User: A lone cysteine, followed by a proline, marks this site on a TusA family sulfurtransferase from a Clostridia bacterium.

The target is: MANYYLDLTGFVCPVPLIRTKEKIKELADGDILSIKTEHPRAVRNIMDWAYHEGYSFDVDDEENGVWFITLRKGQEEPDESR

The starting minibinder is: SPKYRVKLSEEQMNVLIALLFALGGIDLDTAEEMLREGEADISPEDAERIFETGPEAMPEIVKDMSEEDREEQYRTFNELVEAIREAIEAAQ

Predicted complex (target, then binder):
């Protein structure tokens, strides 16, 4: 598991989502990507995409409109032997 | 080689960057520089890609957005196209 960081402040829709998607392709399953952005719309777009991909994510609300998102690439494989 | 220098709003620049990522024409260092300058040097090849293939790339770019956000992005795309056309016209 490796940790990666993107500072996407200064970019607006649609770049934060697109940049996040491109970065995640370089990561291995289980890697962590942390993202800083200034736009709640970008946060929503990233969250919706991550949800549909099945990635785990967490969003912190920061003062002055700066948001911090943490994603984990891939899904934890449940034990489906049952 | 000759390029068209286009002054773009922040929103137009970000749509341009997203399109160039989708169409395979840009690296991240170049994207950051474009954003800092607020102007883009667009090759004739990239202009053609944006005009002819950009409309086909936009659905994927906006698919995870709300309807309101998608509509805003398409409006911004149309403004971007117009800005590039105006720059080409001015260069003649």
């Amino acid at each position: 598991m490796a940790n990666y960081y993107l500072d996407l402040t200064g970019f607006v829709c649609p770049v934060p989502l697109i940049r996040t998607k491109e970065k995640i392709k370089e990561l291995a399953d289980g890697d962590i990507l942390s993202i800083k952005t200034e736009h709640p719309r970008a946060v929503r777009n990233i969250m919706d995409w991550a949800y549909h991909e099945g990635y785990s994510f967490d969003v912190d609300d920061e003062e002055n409109g700066v948001w911090f998102i943490t994603l984990r690439k891939g899904q934890e494989e449940p034990d489906e032997s049952r | 080689s000759p390029k068209y220098r286009v002054k773009l709003s922040e929103e137009q620049m970000n749509v341009l960057i997203a399109l160039l990522f989708a169409l395979g024409g840009i690296d991240l260092d170049t994207a950051e520089e474009m954003l800092r300058e607020g102007e883009a040097d667009i090759s004739p090849e990239d202009a053609e890609r944006i005009f002819e293939t950009g409309p086909e790339a936009m659905p994927e770019i906006v698919k995870d957005m709300s309807e309101e956000d998608r509509e805003e992005q398409y409006r911004t795309f149309n403004e971007l196209v117009e800005a590039i056309r105006e720059a080409i016209e001015a260069a003649q």

How do they meet?

Expert: Every structure and outcome here comes from a prediction model, with no assay behind it. Binder helices 1 and 2 meet the target loop bearing F11, V12 and C13, while helix 4 reaches target R41. Each candidate is compared with the template, the best design so far.

User: The first candidate changes D to W at position 69, in helix 4, where the aspartate forms a salt bridge with target R41. How does that affect predicted affinity?

Expert: It is predicted to lower it, and the binder has no reliable placement. Tryptophan probably fails by trading a complementary charge for bulk.

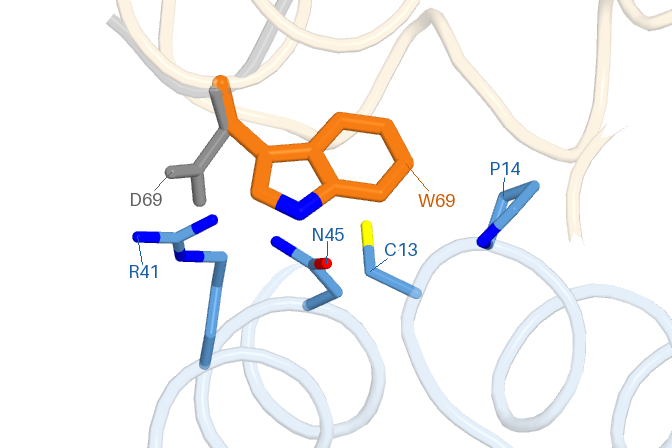
D to W at 69, overlaid on the template's pose near target R41 and N45, with the old side chain gray, the new orange and target residues blue. Only one of the repeated predictions is pictured each time, with dashes for its possible hydrogen bonds; the text goes by what most predictions agree on, which may be fewer bonds.

User: Next come A to I at position 18 and Q to K at 73. The helix 1 alanine touches target I18; the helix 4 glutamine, target C13 and P14. Is this predicted to be a better binder?

Expert: No, it is predicted to be poorer, with an uncertain pose. Crowding at 18 or charge against a nonpolar patch could be responsible.

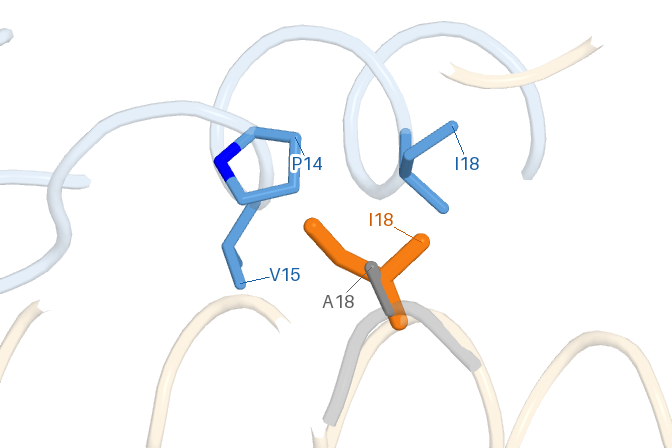
A to I at 18, overlaid near target P14, V15 and I18.

User: Take E to M at position 60, in helix 3, and E to G at 72. The former glutamate grazes target K21; the latter pairs with target R41. Help, hindrance or neither?

Expert: A predicted hindrance, leaving no dependable pose. Glycine removes a salt bridge and may loosen helix 4, though the changes are not separated.

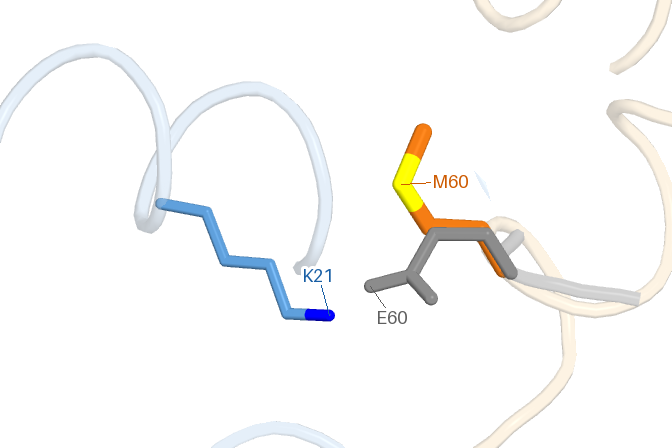
E to M at 60, overlaid near target K21.

User: Is weaker binding predicted for Q to I at position 73 alone, where glutamine rests against target C13 and P14?

Expert: No, better binding is predicted, and this becomes the template. Isoleucine contacts target C13. It gains no new partner, but its hydrocarbon plausibly suits that surface better than an amide.

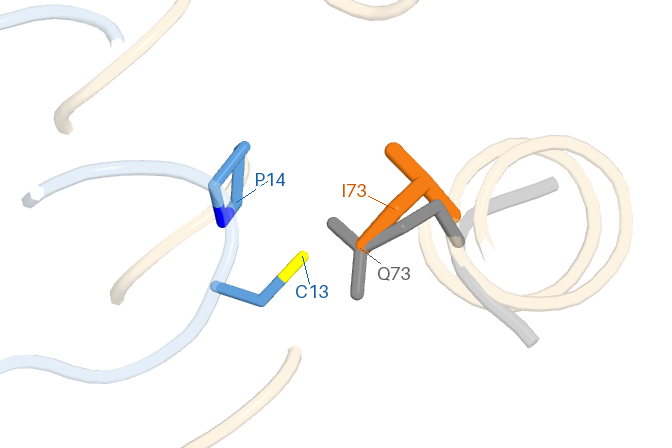
Q to I at 73, with target C13 and P14.

User: Now N to I at position 14 and I to M at 73. The helix 1 asparagine touches target F11, V12 and V15 and hydrogen-bonds to the V12 backbone; the isoleucine meets target C13. Is modelled binding compromised?

Expert: Yes, severely in the prediction, and the pose is unresolved. Isoleucine cannot make asparagine's hydrogen bond, a likely cost, though methionine may contribute.

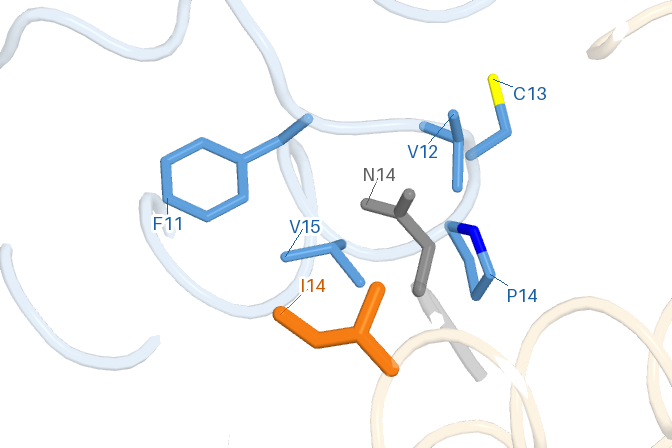
N to I at 14, with target F11, V12 and V15.

User: In helix 1, A18 lies against target P14 and I18, and F21 against target R19. What do A to E at position 18 and F to I at 21 do to computed affinity?

Expert: They are predicted to lower it sharply, with no trustworthy placement. Glutamate would bring charge to a nonpolar surface, while isoleucine gives up the aromatic face beside the arginine.

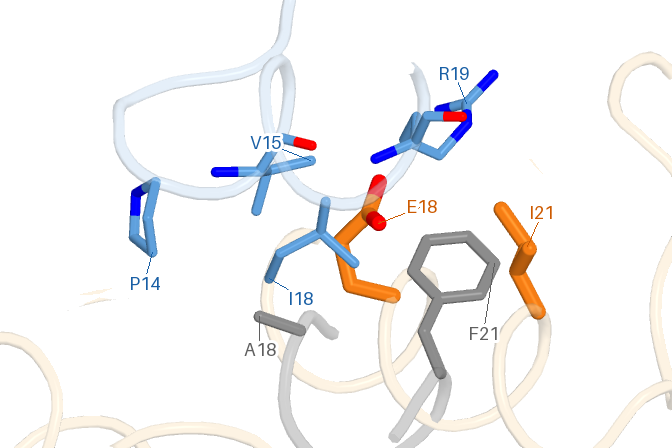
A to E at 18 and F to I at 21, with target P14, I18 and R19.

User: Pair that A to E at position 18 with L to V at 28, whose helix 2 leucine touches target F11. Is that expected to be a better binder?

Expert: No, a far poorer one is expected, again without a settled pose. Suspicion falls on the shared glutamate, although it is not tested alone.

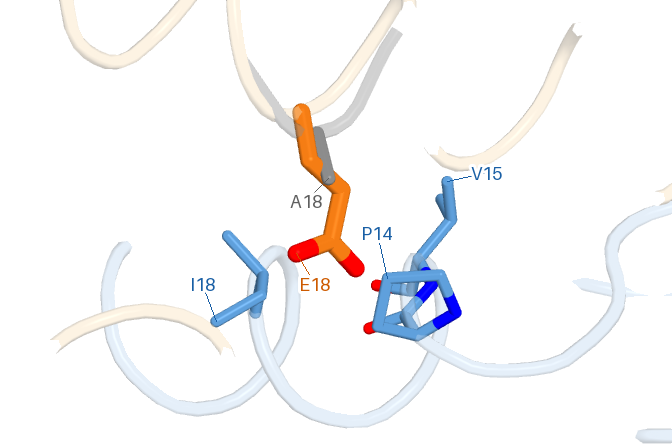
A to E at 18, overlaid near target P14, V15 and I18.

User: What is the verdict on I to V at position 17 with A to L at 31? Both original residues touch target F11, from helices 1 and 2, and the isoleucine also meets target V15.

Expert: Neither help nor hindrance is predicted, so the template stays. Valine keeps only target V15, leucine finds no steady partner, and binder L28 leaves target F11. Binder F21 shifts from target R19 to I18 and E22, while binder E32 pairs with target R19, perhaps offsetting the losses.

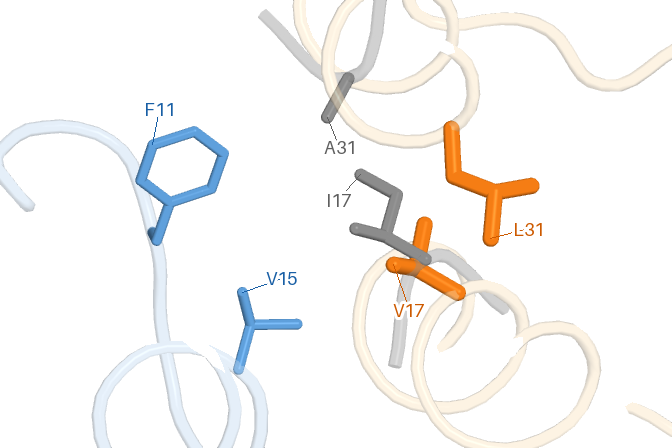
I to V at 17 and A to L at 31, with target F11 and V15.

User: Is the candidate with N to L at position 14 and I to H at 73 predicted to bind less well? The originals hold the target's V12 backbone and C13, respectively.

Expert: Yes, much weaker binding is predicted, and the placement is doubtful. Leucine also lacks the hydrogen-bonding amide, but histidine's polarity beside the cysteine could matter too.

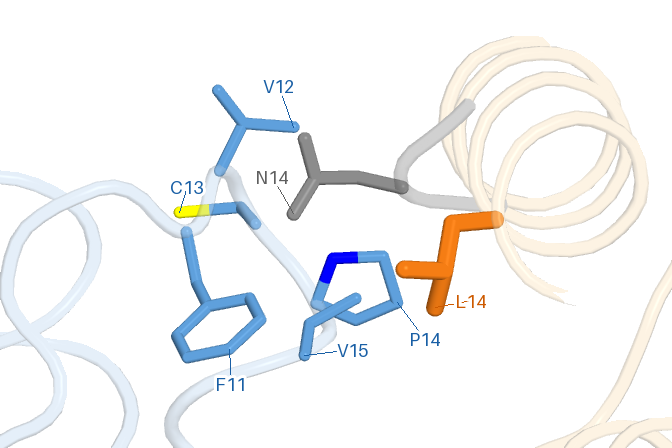
N to L at 14, with target F11, V12 and V15.

User: Does A to W at position 18 alone, where alanine faces target P14 and I18, compromise predicted binding?

Expert: Yes, heavily, by prediction, and no clear pose emerges. There seems to be little room here, which also fits the isoleucine and glutamate candidates.

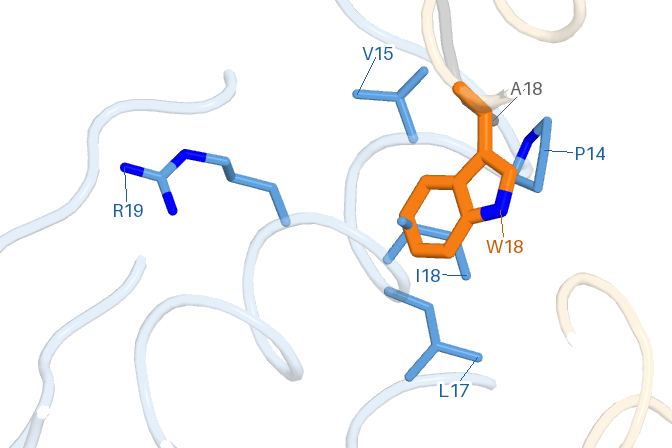
A to W at 18, overlaid near target P14, V15 and I18.

User: How does modelled affinity respond to V to I at position 15 with A to K at 18? The helix 1 valine skims target P14, and the alanine meets target P14 and I18.

Expert: A steep fall is predicted, with the binder's position uncertain. Lysine adds length and charge to an apparently tight spot, though isoleucine may share the blame.

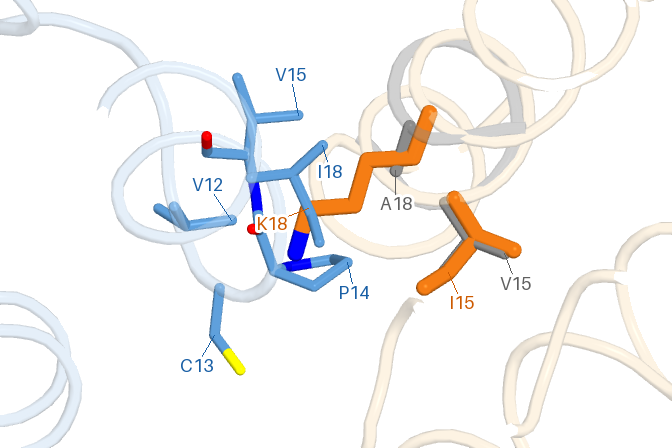
V to I at 15 and A to K at 18, overlaid near target P14 and I18.

User: Is E to R at position 60, where glutamate only brushes target K21, expected to make a better binder?

Expert: No, they are predicted to be on par, and the template is kept. Arginine is just as peripheral, which probably explains why reversing the charge matters so little.

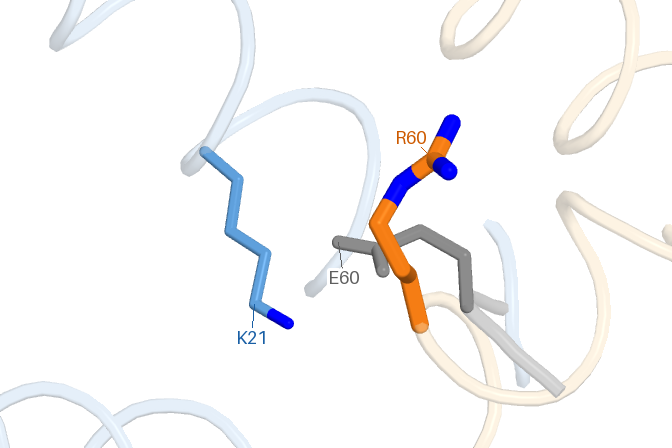
E to R at 60, with target K21.

User: Consider L to Y at position 35 and D to W at 69. The helix 2 leucine touches target G10 and F11; the aspartate now pairs with target R41 and R44. Your verdict?

Expert: A major predicted hindrance, with no convincing pose. The tryptophan is already unfavorable alone in the starting design, so tyrosine's share is unclear.

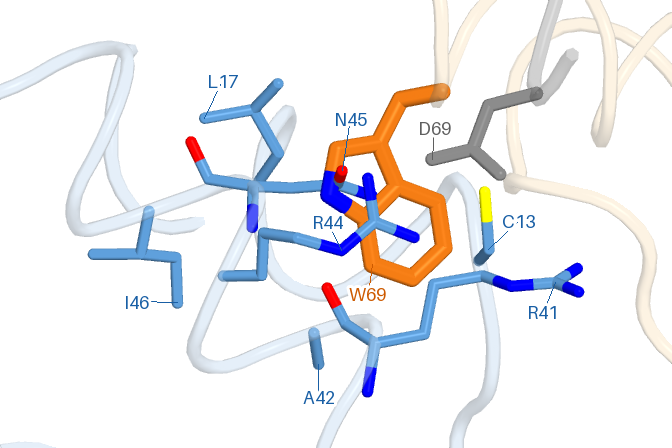
D to W at 69, overlaid near target R41, R44 and N45.

User: Is weaker binding expected from E to I at position 11 with I to S at 73? The helix 1 glutamate has no steady target partner; the isoleucine meets target C13.

Expert: Yes, far weaker binding is expected, and the pose is indeterminate. Small, polar serine probably covers the cysteine poorly, though position 11 cannot be excluded.

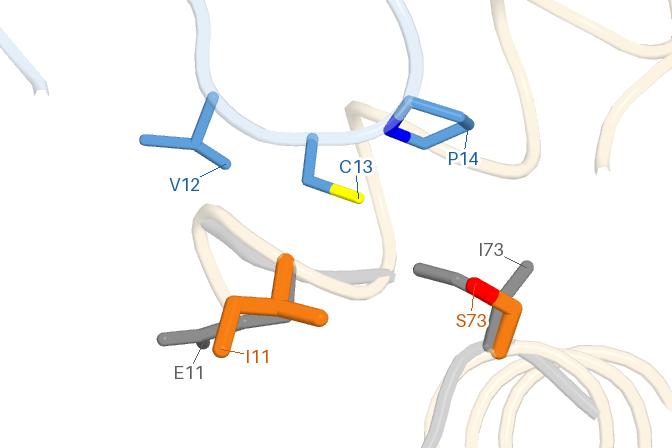
E to I at 11 and I to S at 73, overlaid near target V12, C13 and P14.

User: Does V to I at position 15 alone, where valine skims target P14, compromise computed binding?

Expert: Yes, it is predicted to. Isoleucine sits more fully against that proline, so the contacts do not explain the loss.

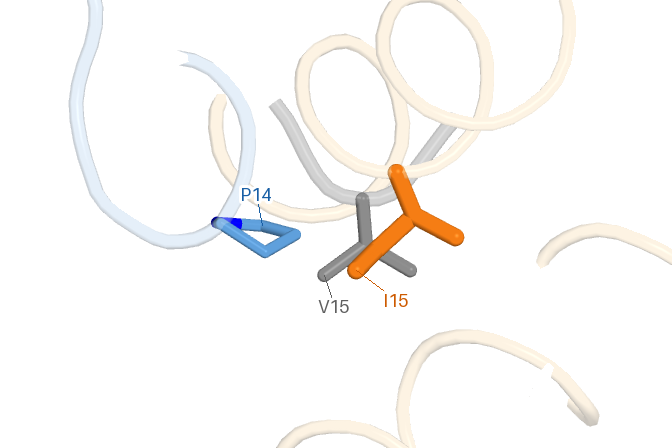
V to I at 15, with target P14.

User: What about E to R at position 10 with L to T at 35? The helix 1 glutamate touches target V12, and the leucine target G10 and F11. How does predicted affinity change?

Expert: It is predicted to rise greatly, making this the template. Both new side chains hydrogen-bond to the target's G10 backbone. Arginine also rests against target G10 and V12, and threonine against G10 and F11. Satisfying that exposed backbone probably helps, but neither change can be credited separately.

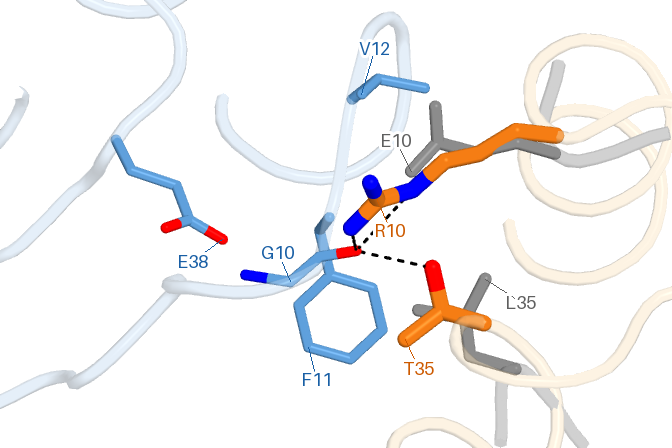
E to R at 10 and L to T at 35, with target G10, F11, V12 and E38.

User: Take K to E at position 3 and M to F at 65, both in loops. The lysine has no lasting target contact; the methionine touches target P14 and L17. Is this expected to be a better binder?

Expert: Yes, it is predicted to be better, and both changes are kept. Phenylalanine retains those partners and adds target C13 and N45, while binder R10 gains a salt bridge with target E38. The glutamate makes no steady contact, so the ring's broader coverage is the likelier cause, though it is not isolated.

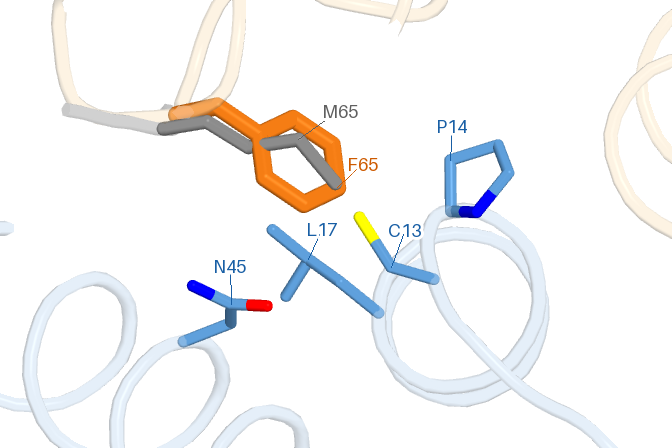
M to F at 65, with target C13, P14, L17 and N45.

User: Which design is best overall?

Expert: That last candidate, which carries E3, R10, T35, F65 and I73. It has a confident modelled interface and is predicted to bind far better than the start.

Its sequence is: SPEYRVKLSREQMNVLIALLFALGGIDLDTAEEMTREGEADISPEDAERIFETGPEAMPEIVKDFSEEDREEIYRTFNELVEAIREAIEAAQ

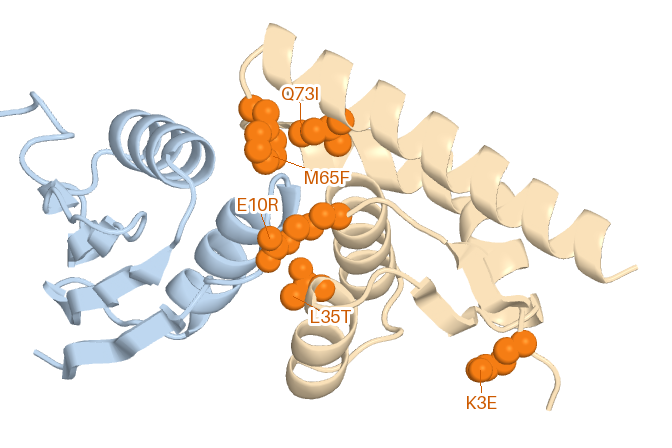
The final complex, with the target pale blue, the binder pale orange and side chains that differ from the start as orange spheres.

User: What does this target want from a binder?

Expert: The predictions favor hydrogen bonds to its loop backbone: binder R10 and T35 to target G10, N14 to target V12, and R36 to target T9. They favor nonpolar cover too, with binder F65 and I73 over target C13 and P14, and binder I17 and A31 beside target F11. Acidic side chains suit the basic rim, where binder D69 pairs with target R41 and R44, E72 with R41, and D64 with K21.

They disfavor tryptophan at binder positions 18 and 69 and isoleucine at 15. On the weaker evidence of paired changes, they also discourage other large or charged residues at 18, nonpolar replacements at 14, glycine at 72 and polar residues at 73.